# Shaping a minibinder against a bacterial toxin

A lone tryptophan marks the binding site on this target, a bacterial toxin. It sits in a loop just past a short strand near the N-terminus, and the site extends across that strand to a neighboring helix with both nonpolar and polar side chains.

Target sequence: MKVKYFDWNREKSVLLKKKRGVSFEELVNVIIEGGLLDIIDHPNKEKFSNQQVFVIEFDDYIYLIPFVEDKEKYFLKTLYPSRKMTKIYLIERRKK

The starting binder has 63 residues: MEEVREAIRAFRRRLRREVDAFARKARRSGGRPSRRDIYQFLAGLLQATVDFERDLEEIARRQ

The predicted pose of the binder on its target:
Amino acid sequence: MKVKYFDWNREKSVLLKKKRGVSFEELVNVIIEGGLLDIIDHPNKEKFSNQQVFVIEFDDYIYLIPFVEDKEKYFLKTLYPSRKMTKIYLIERRKK
Amino acid sequence: MEEVREAIRAFRRRLRREVDAFARKARRSGGRPSRRDIYQFLAGLLQATVDFERDLEEIARRQ
């Protein structure tokens, strides 16, 4: 079991908190506490072939965090809420 | 200097939260935490340490 840490651009996290109300720090806490629902490939493989995306439930919504990974860490690129993924993961999958 | 003291306080509070959360999980499982519980505890401690280091490096850079 290899434990990795999360890293990111500090100025980006500050900007994201101001613009979207959520920071990397907040969502990383969610991941560590077991709120990671899925890891998917980045949908734009042409431009982001080396990126995967964390799918996270936070505040009744799905947030997506594209990231790259090495042996020691996950480096987070950005975060955004997704109406489409909220419908898929929190509404459709939970209805049955 | 106050920035360093605040970073240390924040680090100590975060470690306390991680320890308490793990202790609660261990009590709920009769002293036998799952591999997931252990992973979450170790990941939280590692992250707290890395975040503390980043805070200190940023304070030093502003000198």
């Amino acid at each position: 079991m290899k434990v990795k840490y999360f890293d990111w651009n500090r100025e980006k996290s500050v900007l994201l908190k101001k613009k979207r109300g959520v920071s990397f720090e907040e969502l990383v806490n969610v991941i560590i506490e077991g709120g990671l629902l899925d890891i998917i490939d980045h949908p734009n493989k042409e431009k982001f072939s080396n990126q995967q995306v964390f799918v996270i439930e936070f505040d009744d919504y799905i947030y997506l965090i594209p990231f790259v990974e090495d042996k020691e860490k996950y480096f987070l690129k950005t975060l955004y809420p997704s109406r489409k993924m909220t419908k898929i993961y929190l509404i459709e999958r939970r209805k049955k | 200097m106050e920035e360093v003291r605040e970073a240390i306080r924040a680090f100590r509070r975060r470690l306390r939260r991680e320890v308490d959360a793990f202790a609660r999980k261990a009590r709920r499982s009769g002293g036998r935490p799952s591999r997931r519980d252990i992973y979450q505890f170790l990941a939280g401690l590692l992250q707290a340490t890395v975040d503390f280091e980043r805070d200190l490096e940023e304070i030093a850079r502003r000198q």

At the outset, the binder meets the toxin through its second helix. Binder residues Y39, L46, Q47 and V50 lie along the target's N-terminal stretch, R36 hydrogen-bonds to the backbone of target G34, and R54 pairs with target D7 while resting against the tryptophan, W8.

Each mutant is made from the best design so far, called the baseline, and compared with it. All structures and binding effects here are computed rather than measured, so they may be mistaken.

## Mutant 1: Q to M at position 47

Swapping Q to M at position 47, in the binder's second helix, makes predicted binding much weaker. The glutamine lies against target Y5, F6, V28 and I32 and forms a hydrogen bond with the F6 backbone. Methionine is similar in length but has no amide to make that bond, which may be why the mutant cannot be placed reliably on the target.

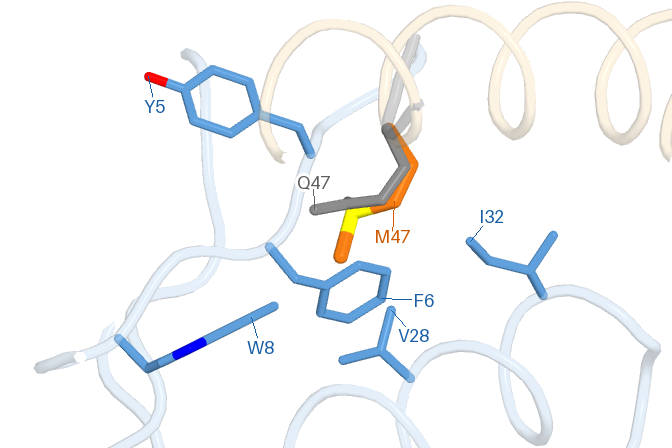
Q to M at position 47, overlaid on the baseline pose, with the old side chain in gray, the new one in orange and target Y5, F6, W8, V28 and I32 in blue. Here and below, any dashes link polar atoms that lie close in one sampled model; a bond that most other predictions lack is treated as absent in the text.

## Mutant 2: A to Y at position 43

With A to Y at position 43, the design scores far below the baseline. This second-helix alanine only grazes target V3 and I32, and with tyrosine no convincing complex emerges. Light contact need not mean spare room: the helix probably passes too close to the target to admit a ring.

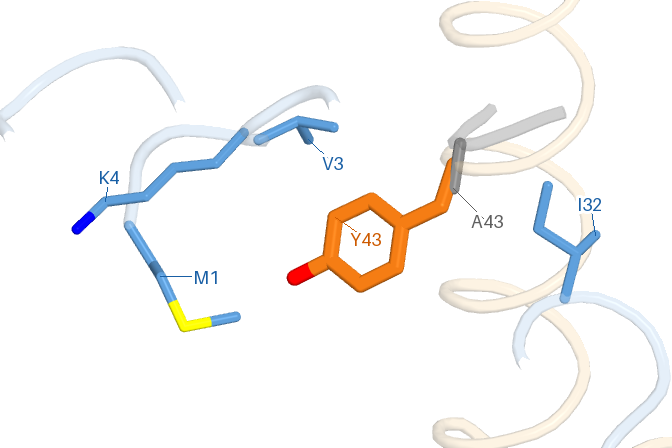
A to Y at position 43, with target M1, V3, K4 and I32.

## Mutant 3: A to F at position 43

Predicted affinity falls sharply for A to F at position 43, and the binder's placement is again uncertain. Phenylalanine lacks tyrosine's hydroxyl, so the shared result points to bulk beside target V3 and I32 as the likely problem.

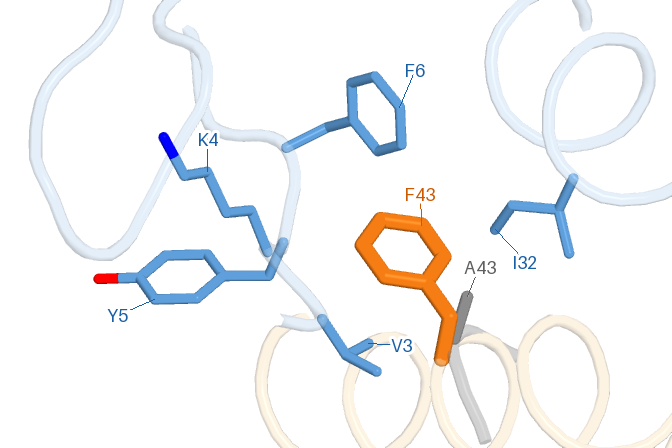
A to F at position 43, overlaid on the baseline pose near target V3, K4, Y5, F6 and I32.

## Mutant 4: Q to A at position 47

The swap of Q to A at position 47 is computed to be highly unfavorable. Alanine is too short to reproduce glutamine's packing and cannot make its side-chain bond to target F6, and no dependable binding mode is found. With neither a long nor a short nonpolar residue serving, the amide appears to matter. The starting design remains the baseline.

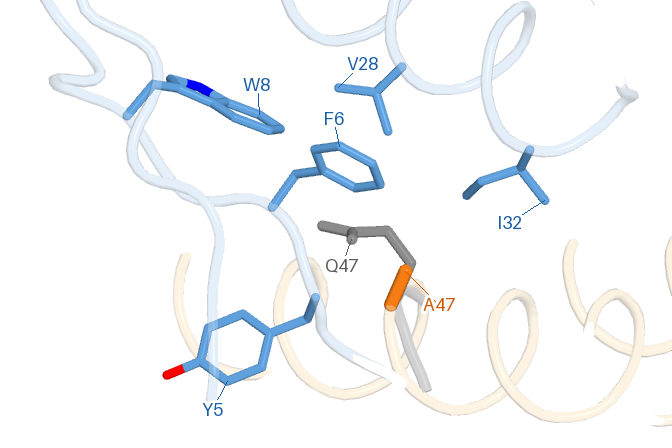
Q to A at position 47, overlaid on the baseline pose near target Y5, F6, W8, V28 and I32.

## Mutant 5: E to F at position 18

Changing E to F at position 18, in the binder's first helix, makes predicted binding stronger. The glutamate has no lasting contact with the toxin, whereas the phenylalanine settles against target I32. Covering this nonpolar side chain plausibly outweighs the loss of packing between binder R54 and target W8. This mutant becomes the baseline.

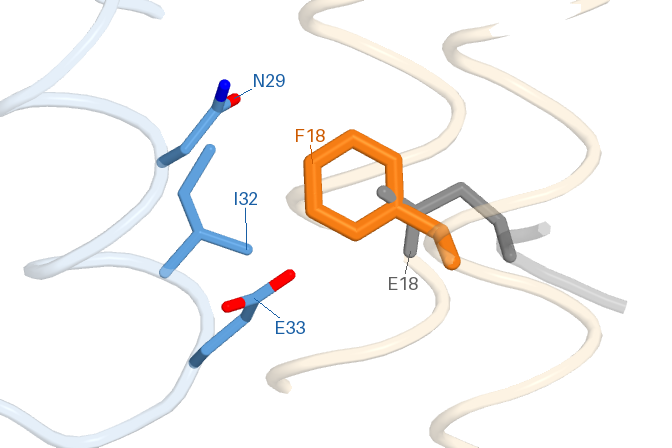
E to F at position 18, with target N29, I32 and E33.

## Mutant 6: D to N at position 20 and Q to F at position 40

When D to N at position 20 is combined with Q to F at position 40, predicted affinity rises greatly. Position 20, in the first helix, makes no sustained target contact in either form. In the second helix, Q40 touches target I32, while its replacement reaches I31 and L36, nonpolar partners well suited to an aromatic ring.

Elsewhere, binder F18 gains contact with target N29, binder A21 meets target E33, and binder Y39 hydrogen-bonds to the backbone of target K4. F40 is the likelier contributor, though this mutant cannot separate the swaps. Both are carried forward.

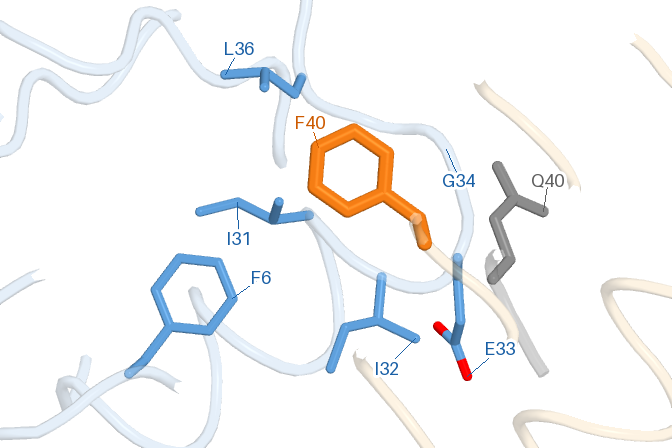
Q to F at position 40, with target F6, I31, I32, E33, G34 and L36.

## Mutant 7: L to F at position 46

The mutant with L to F at position 46 scores far below the baseline. From the second helix, leucine fits against target V3, K4 and Y5. Phenylalanine keeps V3 and Y5 but loses K4, and binder L42 also parts from target V3. A rigid, flat ring seems to follow this stretch less well than a branched side chain.

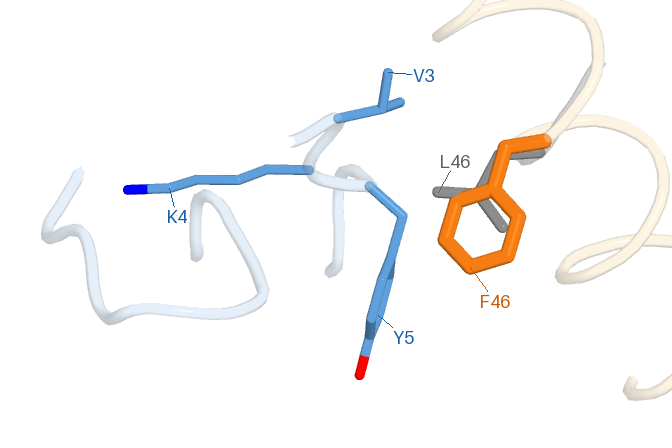
L to F at position 46, with target V3, K4 and Y5.

## Mutant 8: Q to M at position 47

On the current baseline, Q to M at position 47 is again computed to be strongly unfavorable. This time the complex can be modelled. Methionine lies against target F6 and W8, giving up the F6 backbone hydrogen bond and the packing with V28 and I32.

The first helix changes partners too. Binder R14 and F18 lose target N29, and R17 loses its salt bridge to target E33. Binder R24 pairs with E33 instead, while K25 touches target E33 and G34. The pattern suggests that Q47 helps hold the whole binder in register.

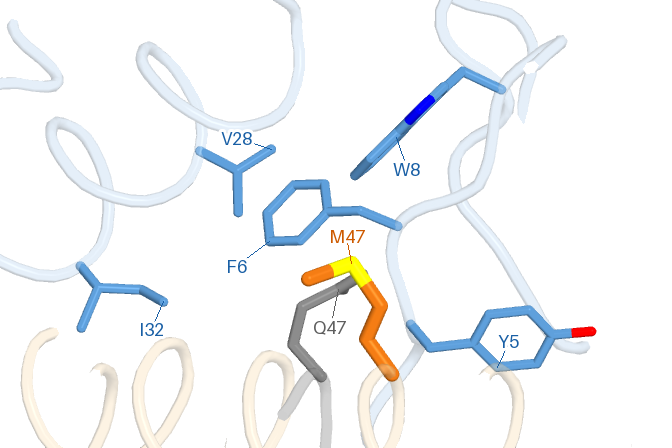
Q to M at position 47, with target Y5, F6, W8, V28 and I32.

## Mutant 9: R to S at position 14

Swapping R to S at position 14 leaves predicted affinity essentially unchanged. The first-helix arginine hydrogen-bonds to target N29, and serine makes no persistent contact. That bond apparently adds little, as is common where water can satisfy both partners. The baseline keeps R14.

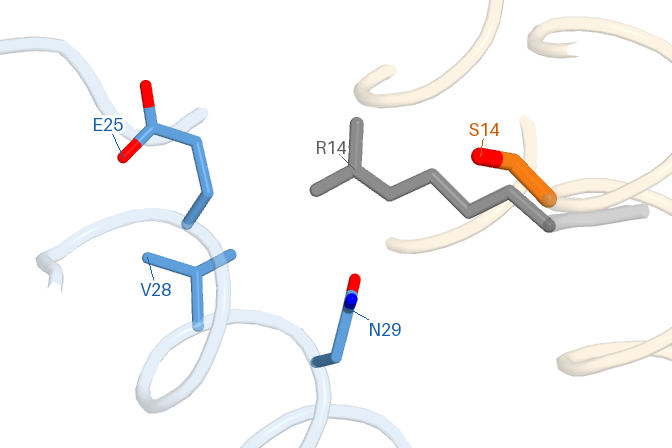
R to S at position 14, with target E25, V28 and N29.

## Mutant 10: A to V at position 21 and F to V at position 40

Together, A to V at position 21 and F to V at position 40 give much weaker predicted binding. In the baseline, A21 sits against target E33 and F40 covers target I31 and L36, but the mutant has no trustworthy bound arrangement. Valine could crowd the first site or underfill the second, and it is also a poor helix former. Either swap, or both, may be responsible.

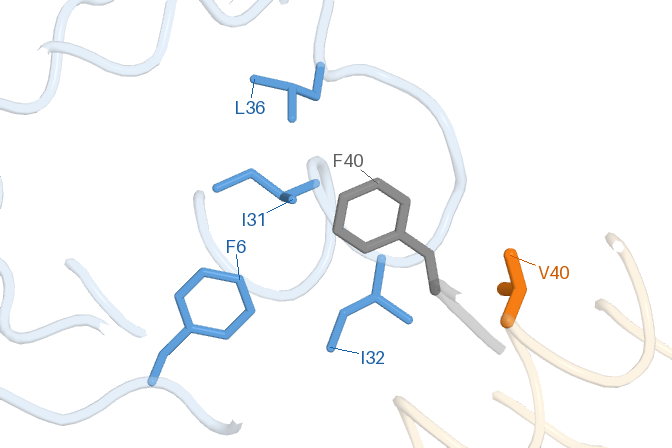
F to V at position 40, with target F6, I31, I32 and L36.

## Mutant 11: F to M at position 18

With F to M at position 18, predicted affinity falls steeply. The ring spans target N29, I32 and E33, whereas methionine only brushes I32. Binder R14 and R17 also lose contacts with target N29, and A21 leaves target E33. Nonpolar character alone seems insufficient here, and the broad ring may help seat its neighbors.

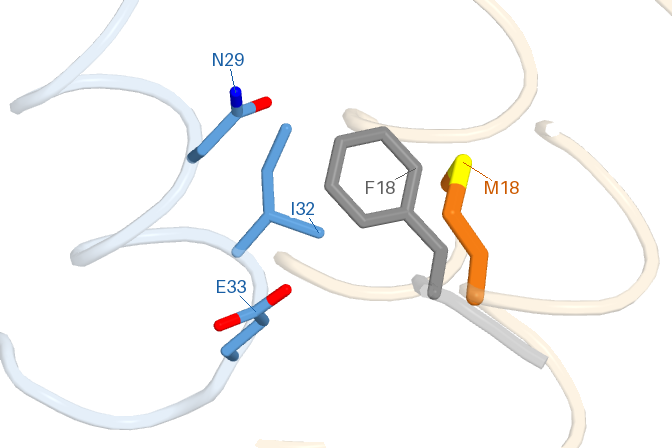
F to M at position 18, with target N29, I32 and E33.

## Mutant 12: T to R at position 49

The mutant with T to R at position 49 scores above the baseline. Neither side chain at this second-helix position stays in touch with the toxin. Binder I38 gains packing against target M1 and binder L42 loses target V3, but these contacts do not clearly explain the result. Arginine's greater preference for helices is one possible reason. R49 joins the baseline.

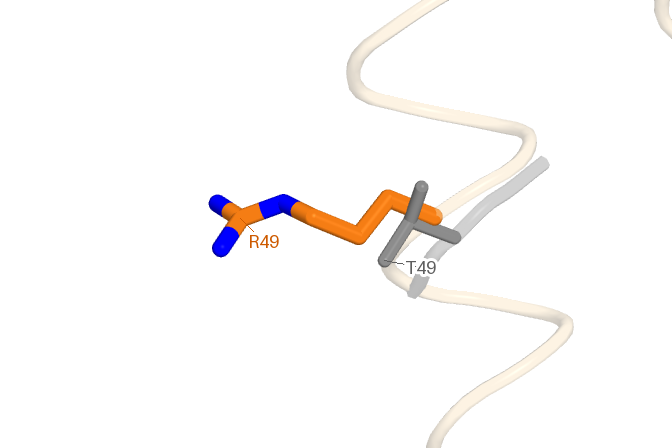
T to R at position 49, with no target residue near enough to be drawn.

## Mutant 13: F to N at position 40

Predicted binding is weaker after swapping F to N at position 40. In this baseline the ring covers target I31, I32 and L36, of which asparagine retains only I32. Binder Y39 also loses a hydrogen bond to target Y74. New salt bridges from binder D55 and E58 to target R10 apparently do not make up the difference. This single swap supports a contribution from F40 itself, probably through covering the nonpolar patch.

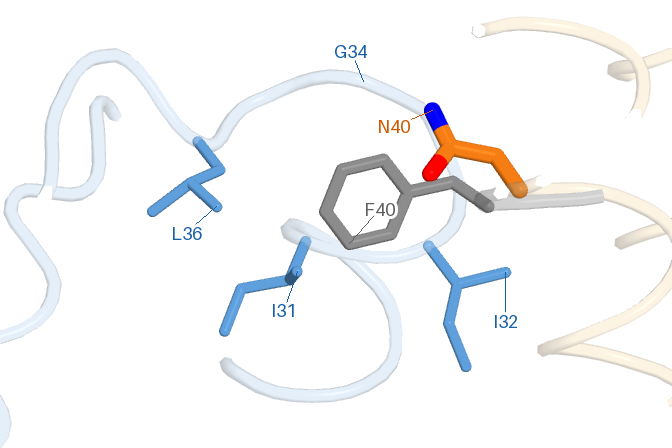
F to N at position 40, with target I31, I32, G34 and L36.

## Mutant 14: Y to I at position 39

Changing Y to I at position 39, in the second helix, is computed to be very unfavorable. Tyrosine rests on target M1 and V3 and hydrogen-bonds to Y74 and the K4 backbone. Isoleucine, shorter and without a hydroxyl, keeps only M1. Nearby packing suffers as well, with binder I38, F40 and L46 losing target M1, I32 and V3, respectively. Tyrosine probably suits this spot because it combines a nonpolar ring with a polar tip.

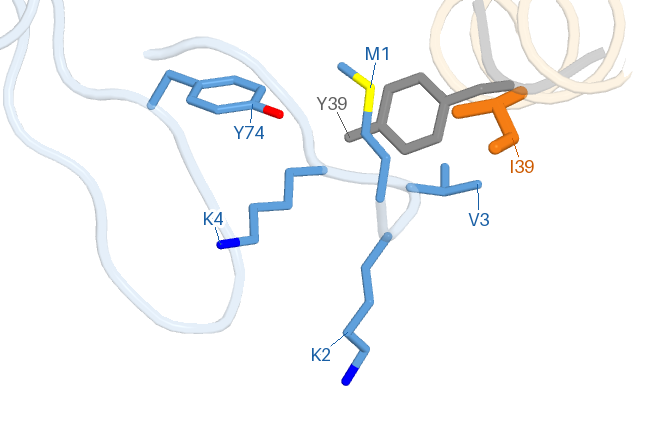
Y to I at position 39, with target M1, K2, V3, K4 and Y74.

## Mutant 15: F to Y at position 18 and R to N at position 54

Pairing F to Y at position 18 with R to N at position 54 gives a design that scores below the baseline. Y18 still lies against target N29 and I32 and adds a hydrogen bond to N29, but loses E33. In the second helix, R54 forms a salt bridge with target D7 and touches the similarly charged R10, while N54 merely skims R10. Losing the salt bridge may cost more than relieving the repulsion saves, although the effects of the two swaps cannot be told apart.

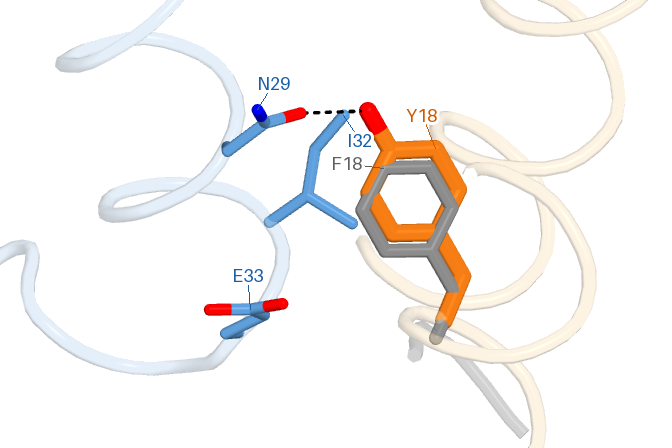
F to Y at position 18, with target N29, I32 and E33.

## Mutant 16: A to M at position 23 and D to N at position 51

For A to M at position 23 with D to N at position 51, predicted affinity falls a long way. Position 23, in the first helix, has no stable target contact before or after. D51, in the second, is only marginally in touch with target W8 and R10, and N51 loses even that. Binder R14 no longer bonds to target N29, and R54 stops packing against target R10. These modest changes leave the size of the drop unexplained, though removing a negative charge near R10 could contribute.

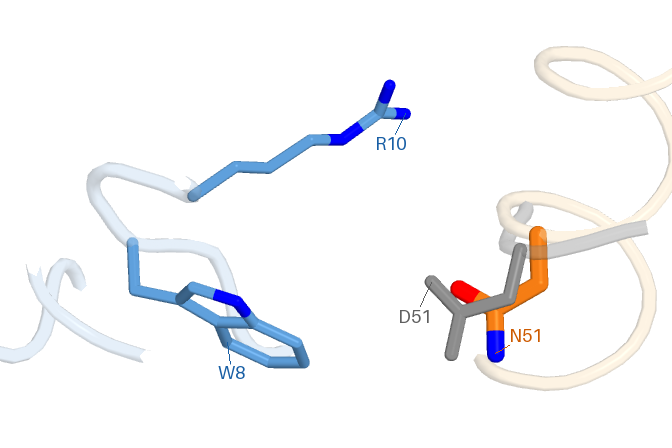
D to N at position 51, with target W8 and R10.

## Mutant 17: R to Y at position 17 and Y to Q at position 39

The combination of R to Y at position 17 and Y to Q at position 39 makes predicted binding far weaker, and the bound position becomes uncertain. In the first helix, R17 lies against target N29 and forms a salt bridge with E33 that neutral tyrosine cannot make. At position 39, glutamine can hydrogen-bond but lacks the ring that covers target M1 and V3, and may not reach K4 or Y74. The result agrees with mutant 14, but cannot be assigned to either swap alone.

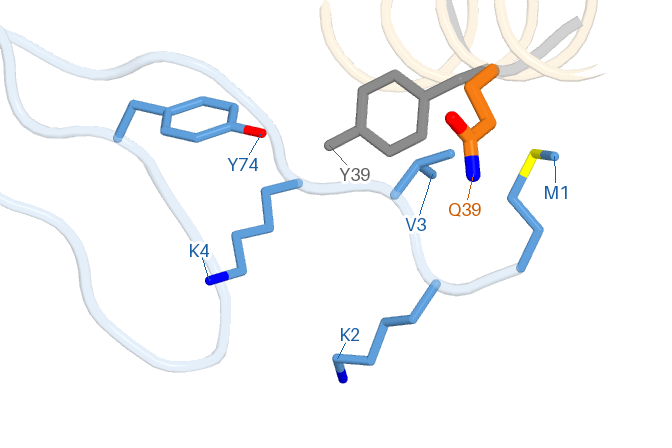
Y to Q at position 39, overlaid on the baseline pose near target M1, K2, V3, K4 and Y74.

## The resulting design

The best design overall is mutant 12, which carries E to F at position 18, D to N at position 20, Q to F at position 40 and T to R at position 49. It scores far above the starting binder, and its interface is modelled with confidence.

Final sequence: MEEVREAIRAFRRRLRRFVNAFARKARRSGGRPSRRDIYFFLAGLLQARVDFERDLEEIARRQ

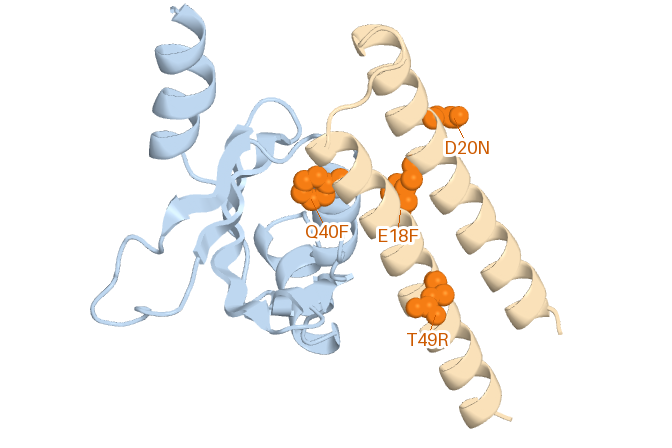
The whole final complex, with the target in pale blue, the binder in pale orange and the side chains that differ from the start as orange spheres.

## What this target wants from a binder

The predictions favor a binder that hydrogen-bonds to the toxin's N-terminal backbone while covering the nonpolar face of the adjacent helix. Binder Q47 and Y39 do the first job, bonding to target F6 and K4 while also packing against the site. Phenylalanines at binder positions 18 and 40 do the second, around target I31, I32 and L36.

Close to the target's strand, the predictions prefer a small alanine at binder position 43 and leucine at 46, and they disfavor aromatic rings at both. They also argue against a nonpolar replacement for Q47, or trading the rings at 18, 39 and 40 for smaller side chains.

The evidence for the binder's charged residues is less direct. Keeping R17 opposite target E33, R54 opposite D7 and D51 near R10 is the cautious choice, since each is changed only alongside another swap. R49 is favored without any lasting target contact, while the hydrogen bond from R14 appears dispensable for predicted binding.